The binder covers a largely β-sheet surface of S-adenosylmethionine decarboxylase from Chloroflexota, where hydrophobic and aromatic side chains lie among serines and histidines, bordered by loops and charged residues. It is a 63-residue minibinder that meets this surface with two helices. All structures and binding effects described here are computed, not measured.

Target sequence: MHLIIDGFGGDASMMWDTARLREFLDEYPASLGMTKITEPEVLEYHGPNPSDNGISGFVIIAESHISVHTFPHRDYVNIDVFSCKSFDHEQALADARSLFNLSRVKTWLLDRGLEWANADQGARETQRQRTVLQAVSTGSPVA

Starting binder sequence: MSEEKKKRIRELLEKAMKIAIEAAKIAFKENVRGGSFKKADPILEILSTAVYFIRVAIQEVDS

Folding the sequences together gives this model.
């Protein structure tokens, strides 16, 4: 199962708060029945284009990963919750909204990763499905 | 399969998993350093999935 969230209207101070994001990535996987296998990595990015600046977080879980990227100057966050197991995706969306106090979201829920136990092409098929869904399902998110 | 062979396979898989985790951390940091991320990093997705399949393989060796 892969939950993809594009979030908007978030609290800018929360979108810069590296300690808050690190704590979330450290504690949150257990609430979904997931086991983290690494410590979270959280980084600030400051580059030549200020509209790209923000923070990024990542944690590897036993079933795959969780990633977060914020763009405070674009009023935008991207959150990926990917697991080869099923999880409570409605709760995950609610918690992601609360993490940044998002007023508007676009979401995609992909039934993938379960086929990877049998497929040598699972990673390539997952990438292909993701590209097709973003292009074809047309931003009709599960809100 | 002998217990000695199972142990050796497990040791190799654990080393492979550690290397894949290290590569995933590098890929994440390089994606962040590259700036404008409009889409998820496919290298990171592939590597985190490889870690999962290595874990499944270890479980099969132990069964």
């Amino acid at each position: 199962m892969h939950l993809i969230i594009d979030g908007f209207g978030g609290d800018a101070s929360m979108m810069w708060d590296t300690a808050r994001l690190r704590e979330f990535l450290d504690e949150y996987p257990a609430s979904l029945g997931m086991t983290k296998i690494t410590e979270p990595e959280v980084l600030e990015y400051h580059g030549p284009n200020p509209s790209d600046n923000g923070i990024s977080g990542f944690v590897i879980i036993a079933e795959s990963h969780i990633s977060v990227h914020t763009f405070p100057h674009r009023d935008y966050v991207n959150i990926d919750v990917f697991s080869c197991k099923s999880f409570d995706h409605e709760q995950a969306l609610a918690d992601a909204r609360s993490l940044f106090n998002l007023s508007r979201v676009k979401t995609w829920l992909l039934d993938r990763g379960l086929e990877w136990a049998n497929a040598d092409q699972g990673a390539r098929e997952t990438q292909r499905q993701r590209t097709v869904l973003q292009a074809v399902s047309t931003g009709s998110p599960v809100a | 399969m002998s217990e000695e062979k199972k142990k050796r396979i497990r040791e190799l898989l654990e080393k492979a998993m550690k290397i894949a985790i290290e590569a995933a951390k590098i890929a994440f940091k390089e994606n962040v350093r590259g700036g404008s991320f409009k889409k998820a990093d496919p290298i990171l997705e592939i590597l985190s999935t490889a870690v999962y399949f290595i874990r499944v393989a270890i479980q099969e060796v132990d069964s």

At the start, binder helix 1 lays I21, K25, F28, K29 and V32 against the target, while helix 2 contributes F37, L44, E45, S48, Y52 and R55. Each step makes a substitution in the working design, the best binder so far, and is judged against it.

When Y52→F is applied, binding should persist about unchanged. Either ring, projecting from helix 2, rests on target loop residue C84, which suggests that the hydroxyl is dispensable. The working design keeps Y52.

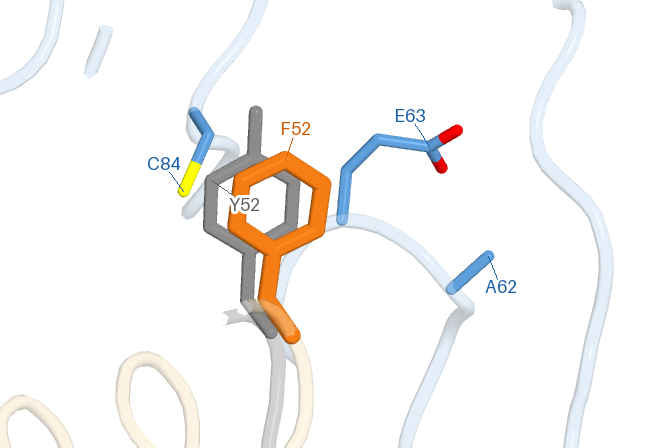
Y52→F near target A62, E63 and C84, with the old side chain gray, the new one orange and target residues blue. In every panel, a dashed line is a polar contact in that particular model; some don't hold up in repeat predictions, and the text doesn't count them.

As for E11→K, the binder is predicted to bind about as well as before. Neither side chain at this helix 1 position holds a target contact, which may be why the charge reversal is tolerated. It is not adopted.

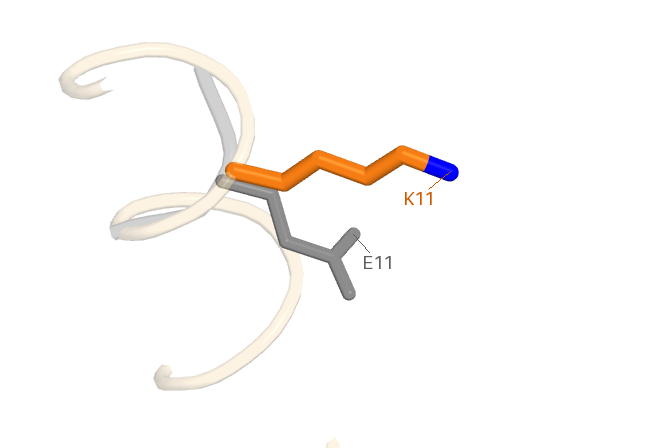
E11→K, with no target residue close enough to draw.

P42→A is predicted to be strongly favorable for binding. The proline only grazes target Q127, and alanine has no steady partner. However, neighboring binder D41 gains hydrogen bonds to target S67 and H69, while binder E45 loses its salt bridge to target R130. Proline lacks the amide hydrogen needed for helical hydrogen bonding, so its removal may let helix 2 settle better on the sheet. A42 enters the working design.

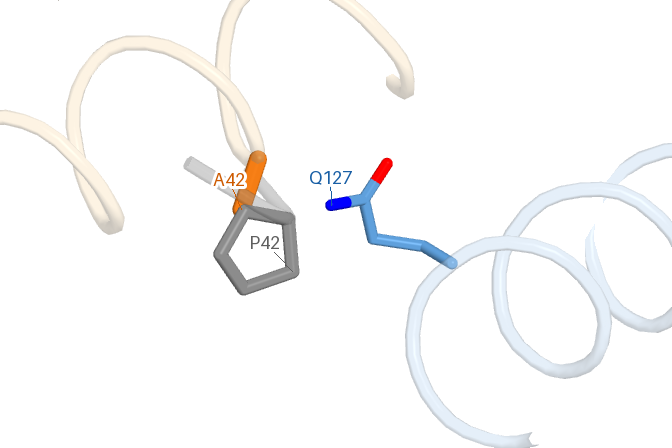
P42→A near target Q127.

The next step assesses K38→P; the modelled binder falls far below the working design. The lysine, near the start of helix 2, has no steady target contact, and the variant cannot be placed reliably on the target. Proline may distort the local backbone, but contacts offer no explanation. K38 stays.

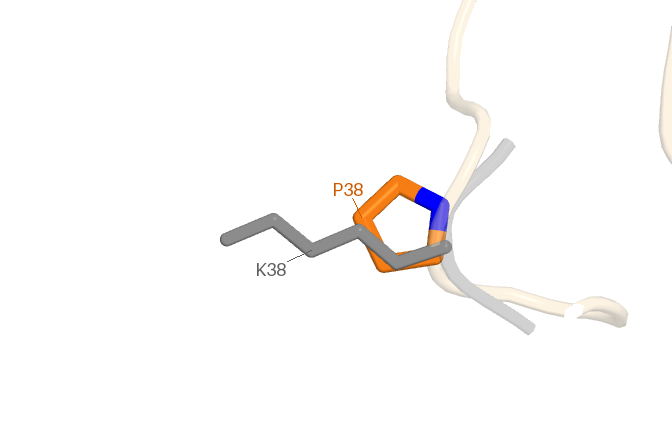
K38→P laid onto the earlier design's pose, with no target residue close enough to draw.

Where K29→I is made, predicted affinity is roughly preserved. This helix 1 position gives up its salt bridge to target E41, but isoleucine lies against both target E41 and L43. Nonpolar contact plausibly offsets the lost charge pair. The lysine is retained.

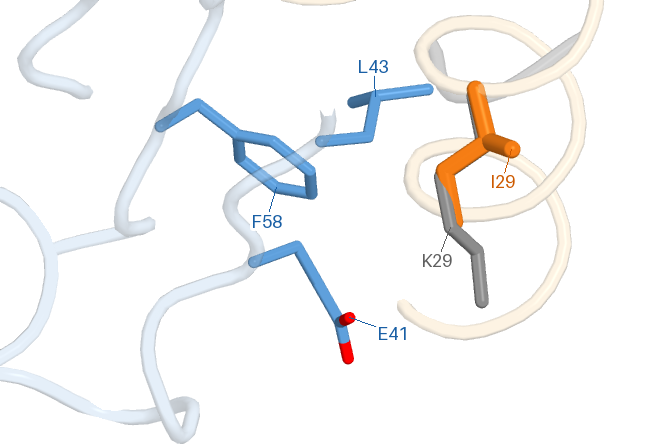
K29→I near target E41, L43 and F58.

When K25→N is applied, binding should weaken. Lysine stretches from helix 1 across target T38 and F58, whereas asparagine reaches only F58, and binder F28 also loses touch with target S56. The long aliphatic stem of lysine appears to provide packing that a short amide cannot. K25 is kept.

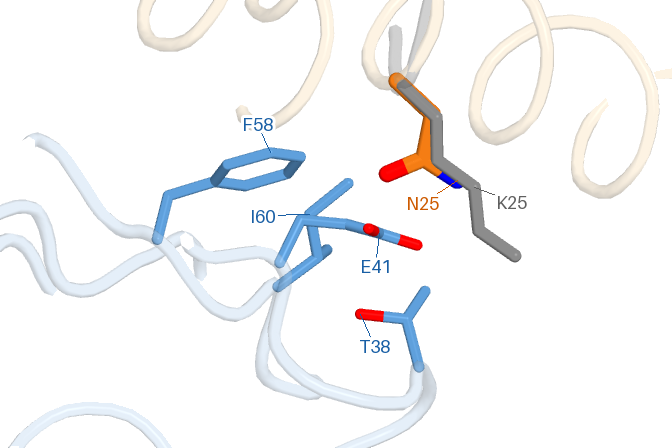
K25→N near target T38, E41, F58 and I60.

As for R33→L, the binder ends up with much the same predicted affinity. Arginine brushes target L43 and Y45, and leucine brushes target E44 and Y45. This helix 1 site seems too peripheral to reward hydrophobicity, and R33 remains.

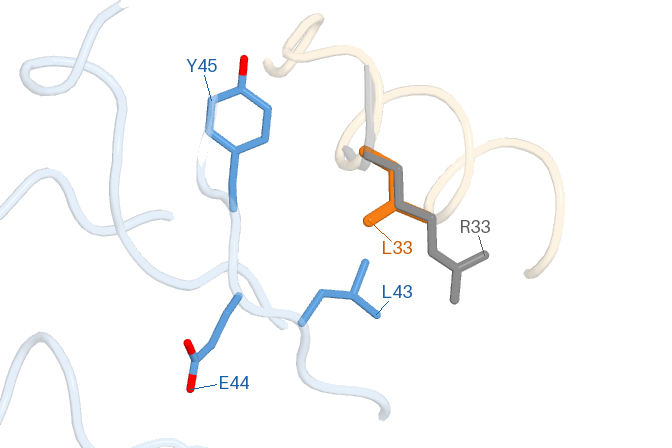
R33→L near target L43, E44 and Y45.

I19→R is computed to be highly favorable for binding. Neither residue at this helix 1 position makes steady contact with the target. Elsewhere, binder I21 gains contact with target T38, binder F28 with target L43, and binder E45 forms a salt bridge to target R112, although binder K29 loses its packing against target E41. The effect is presumably indirect, perhaps because arginine suits a helix and solvent exposure better than β-branched isoleucine does. R19 joins A42 in the working design.

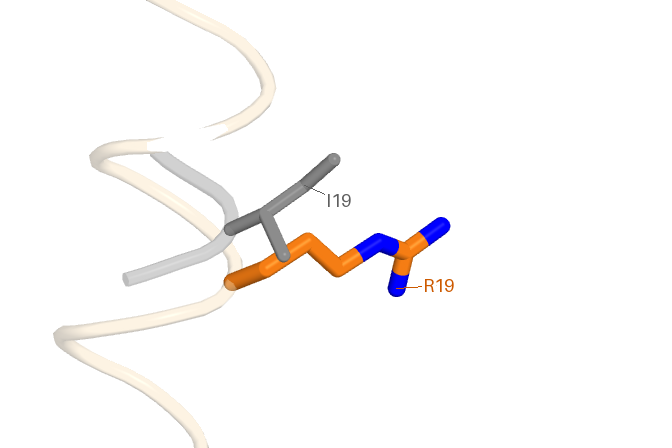
I19→R, with no target residue within drawing range.

With M17→E assessed, the binder is predicted to underperform the working design by a wide margin. Methionine has no steady target contact, while glutamate just reaches target I37, and the contacts of binder I21 with target T38 and binder F28 with target L43 disappear. A carboxylate beside a hydrophobic residue may unsettle helix 1, though so light a contact hardly explains the size of the loss. M17 stays.

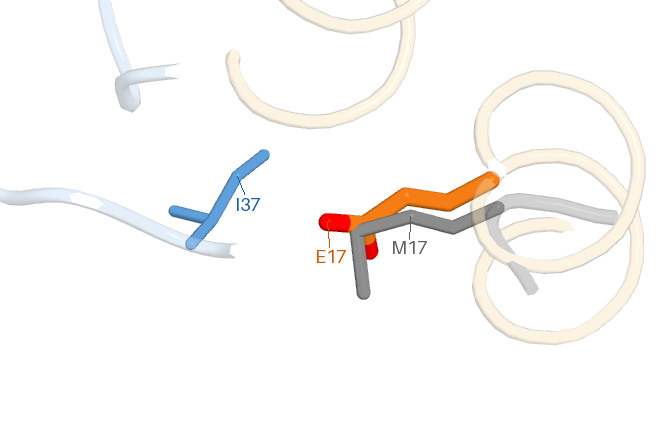
M17→E near target I37.

Where R55→M is made, predicted affinity drops sharply. Both side chains extend from helix 2 onto target loop residues I37 and A62, so the direct contacts do not explain the result. Farther away, binder F28 loses target L43, and binder F37 trades target Y45 for N78, hinting at a shift in how the binder sits. The arginine is kept.

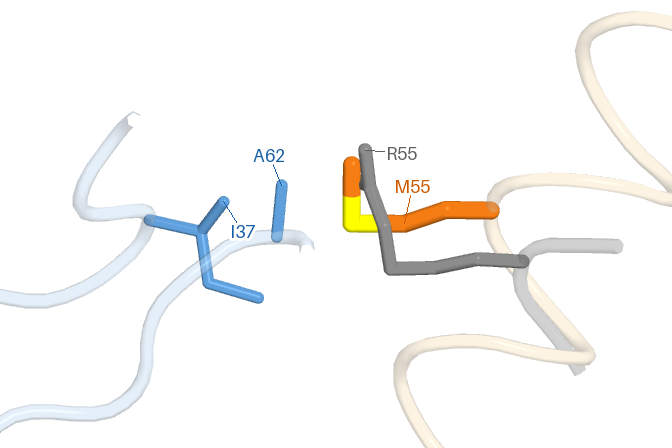
R55→M near target I37 and A62.

When S36→N is applied, the hold on the target should loosen. This residue lies in the loop between the binder's helices and has no steady partner in either form. Yet binder I21, F28 and R55 lose target T38, L43 and I37, respectively. Serine may better support the turn that positions the helices, and it is retained.

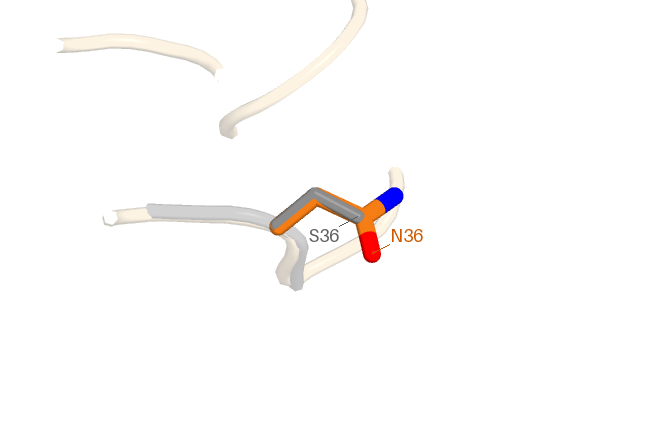
S36→N, with no target residue near enough to show.

As for E45→R, the binder is expected to bind far worse. From helix 2, glutamate forms salt bridges to target R112 and R130 and lies against target H65, F82 and T126. Arginine keeps the contacts with H65 and F82 and pairs with target D80, but forfeits both original bridges. A positive charge probably fits poorly near two target arginines. E45 remains.

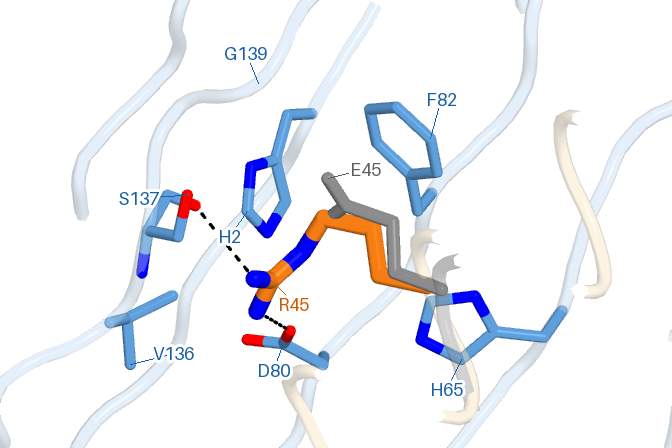
E45→R with nearby target residues including H65, D80 and F82.

K38→P, now made in the design carrying R19, is predicted to be strongly unfavorable for binding. Here the lysine rests against target Q134 and forms hydrogen bonds with it that involve the backbone of each. Proline loses all of these contacts. Because the substitution also fares badly when K38 has no steady partner, a backbone constraint is the likelier common cause. It is again set aside.

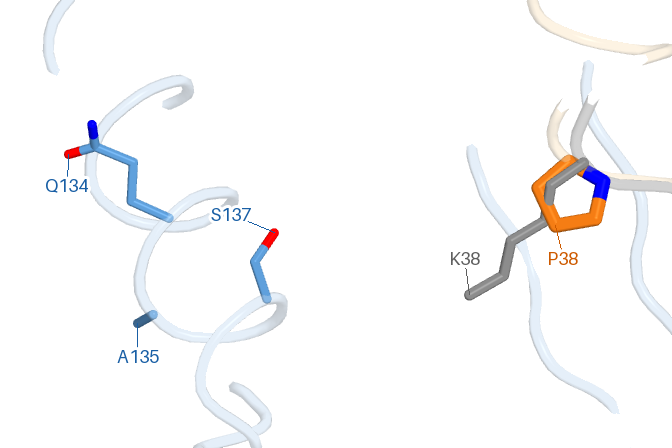
K38→P near target Q134, A135 and S137.

The following step assesses I21→Y; the modelled binder ranks far below the working design. Isoleucine touches target T38, whereas tyrosine lies on target I37 and I60. Meanwhile, binder R55 loses target I37 and gains a hydrogen bond to the backbone of target A62, and binder E45 no longer packs against target R130. The larger ring may crowd this part of the interface despite making contacts of its own. I21 is kept.

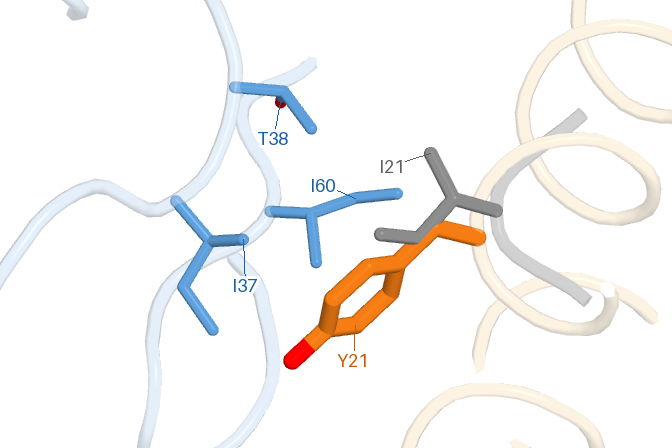
I21→Y near target I37, T38 and I60.

Where K29→R is made, computed affinity is essentially preserved. Arginine reproduces both the salt bridge to target E41 and the contact with target L43. Together with the isoleucine variant, this suggests a tolerant position where packing is useful and charge is optional. The working design is unchanged.

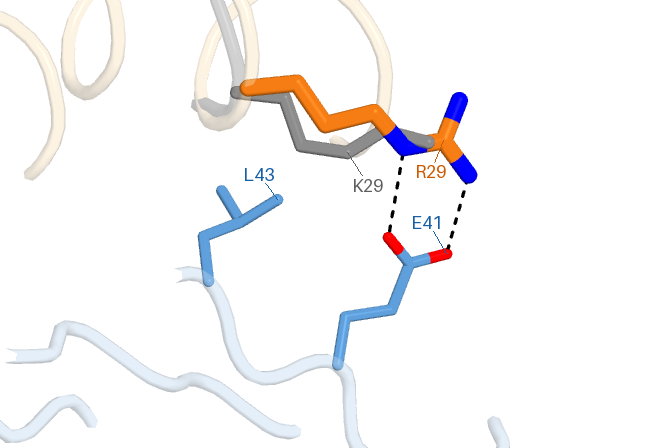
K29→R near target E41 and L43.

When D41→S is applied, binding should weaken. Aspartate on helix 2 hydrogen-bonds to target strand residues S67 and H69, while the shorter serine retains only the bond to H69. The substitution removes a like-charge approach to target D80, but that relief apparently does not repay the lost bond and packing. D41 stays.

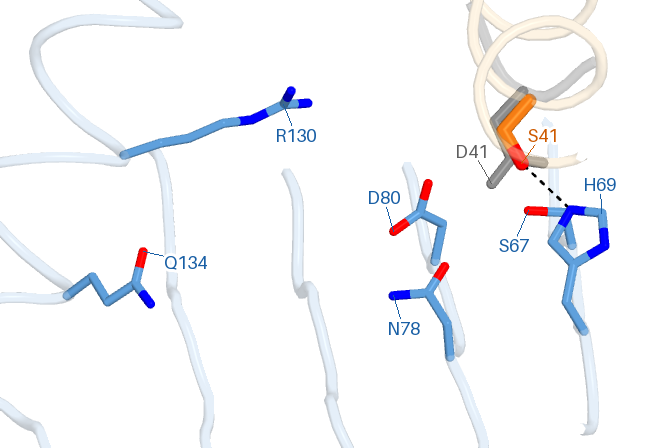
D41→S with nearby target residues including S67, H69 and D80.

As for S48→E, the binder ends up with far weaker predicted binding. Serine on helix 2 sits against target I60 and hydrogen-bonds to target S64 and H65. Glutamate spreads over target E63, S64, H65 and F82 and bonds to the S64 backbone, but loses the H65 hydrogen bond. Several helix 1 contacts also rearrange, suggesting that this close-fitting site cannot easily house a longer, charged residue. S48 is retained.

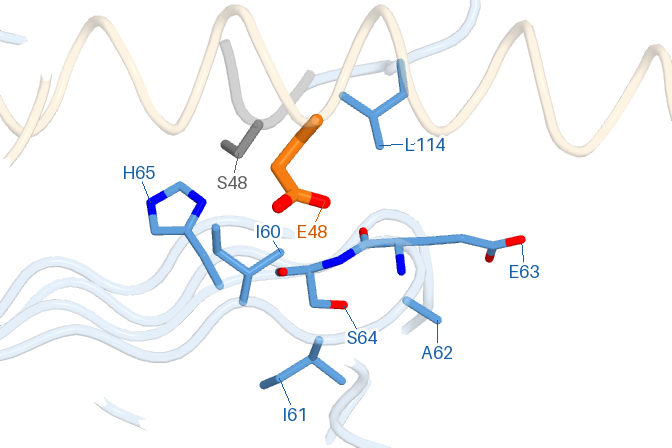
S48→E with nearby target residues including I60, E63, S64 and H65.

V32→R is modelled as highly unfavorable for binding. Valine on helix 1 nestles against target L43 and S56. Arginine instead reaches target Y45, G54 and F71 and hydrogen-bonds to the backbone of target D52, N53 and T70, while binder F28 loses target L43 and G57. The new bonds probably cannot offset the desolvation of a charge and the disturbed packing. The substitution is not adopted.

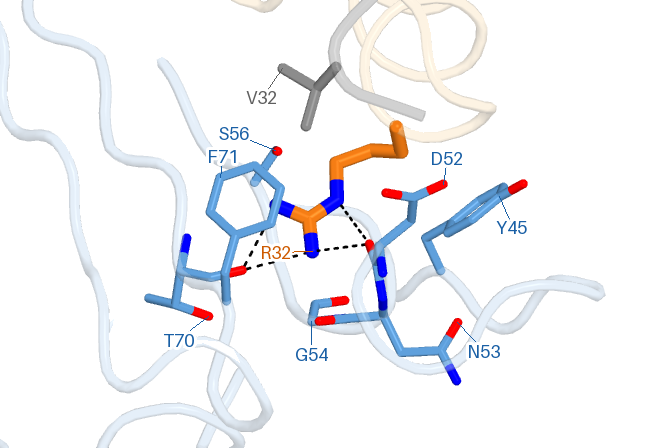
V32→R with the old binder laid onto the new pose, near target residues including Y45, D52, N53, T70 and F71.

The best design overall carries P42→A + I19→R. It is predicted to bind far better than the starting design, and its interface is modelled with confidence.

Final binder sequence: MSEEKKKRIRELLEKAMKRAIEAAKIAFKENVRGGSFKKADAILEILSTAVYFIRVAIQEVDS

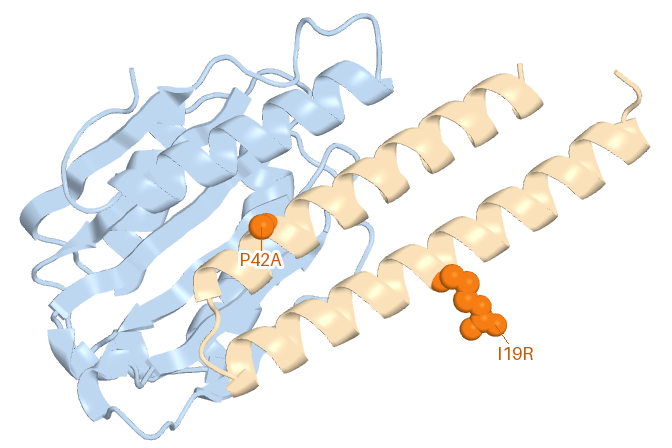
The final complex, with the target pale blue, the binder pale orange and the side chains from P42→A + I19→R as orange spheres.

The predictions favor a binder that covers the target's sheet with closely fitted nonpolar groups. Binder F28 lies over target L43, F58 and H69, with binder F37 and L44 extending the cover, although none of the three is varied directly. Helix 1 does best with compact hydrophobic residues at positions 21 and 32 and a long side chain at 25. Helix 2 supplies the polar matches: aspartate at 41 for target S67 and H69, glutamate at 45 for target R112 and R130, and a small serine at 48 for target S64 and H65. Arginine is preferred to methionine at binder position 55.

Binder residues without steady target contacts also matter, with M17, R19, S36 and A42 favored, whereas positions 11, 29, 33 and 52 tolerate the substitutions tried. The predictions argue against proline at binder positions 38 and 42, a negative charge at 17 or 48, a positive charge at 45, and bulky replacements at 21 or 32, even when these add contacts of their own.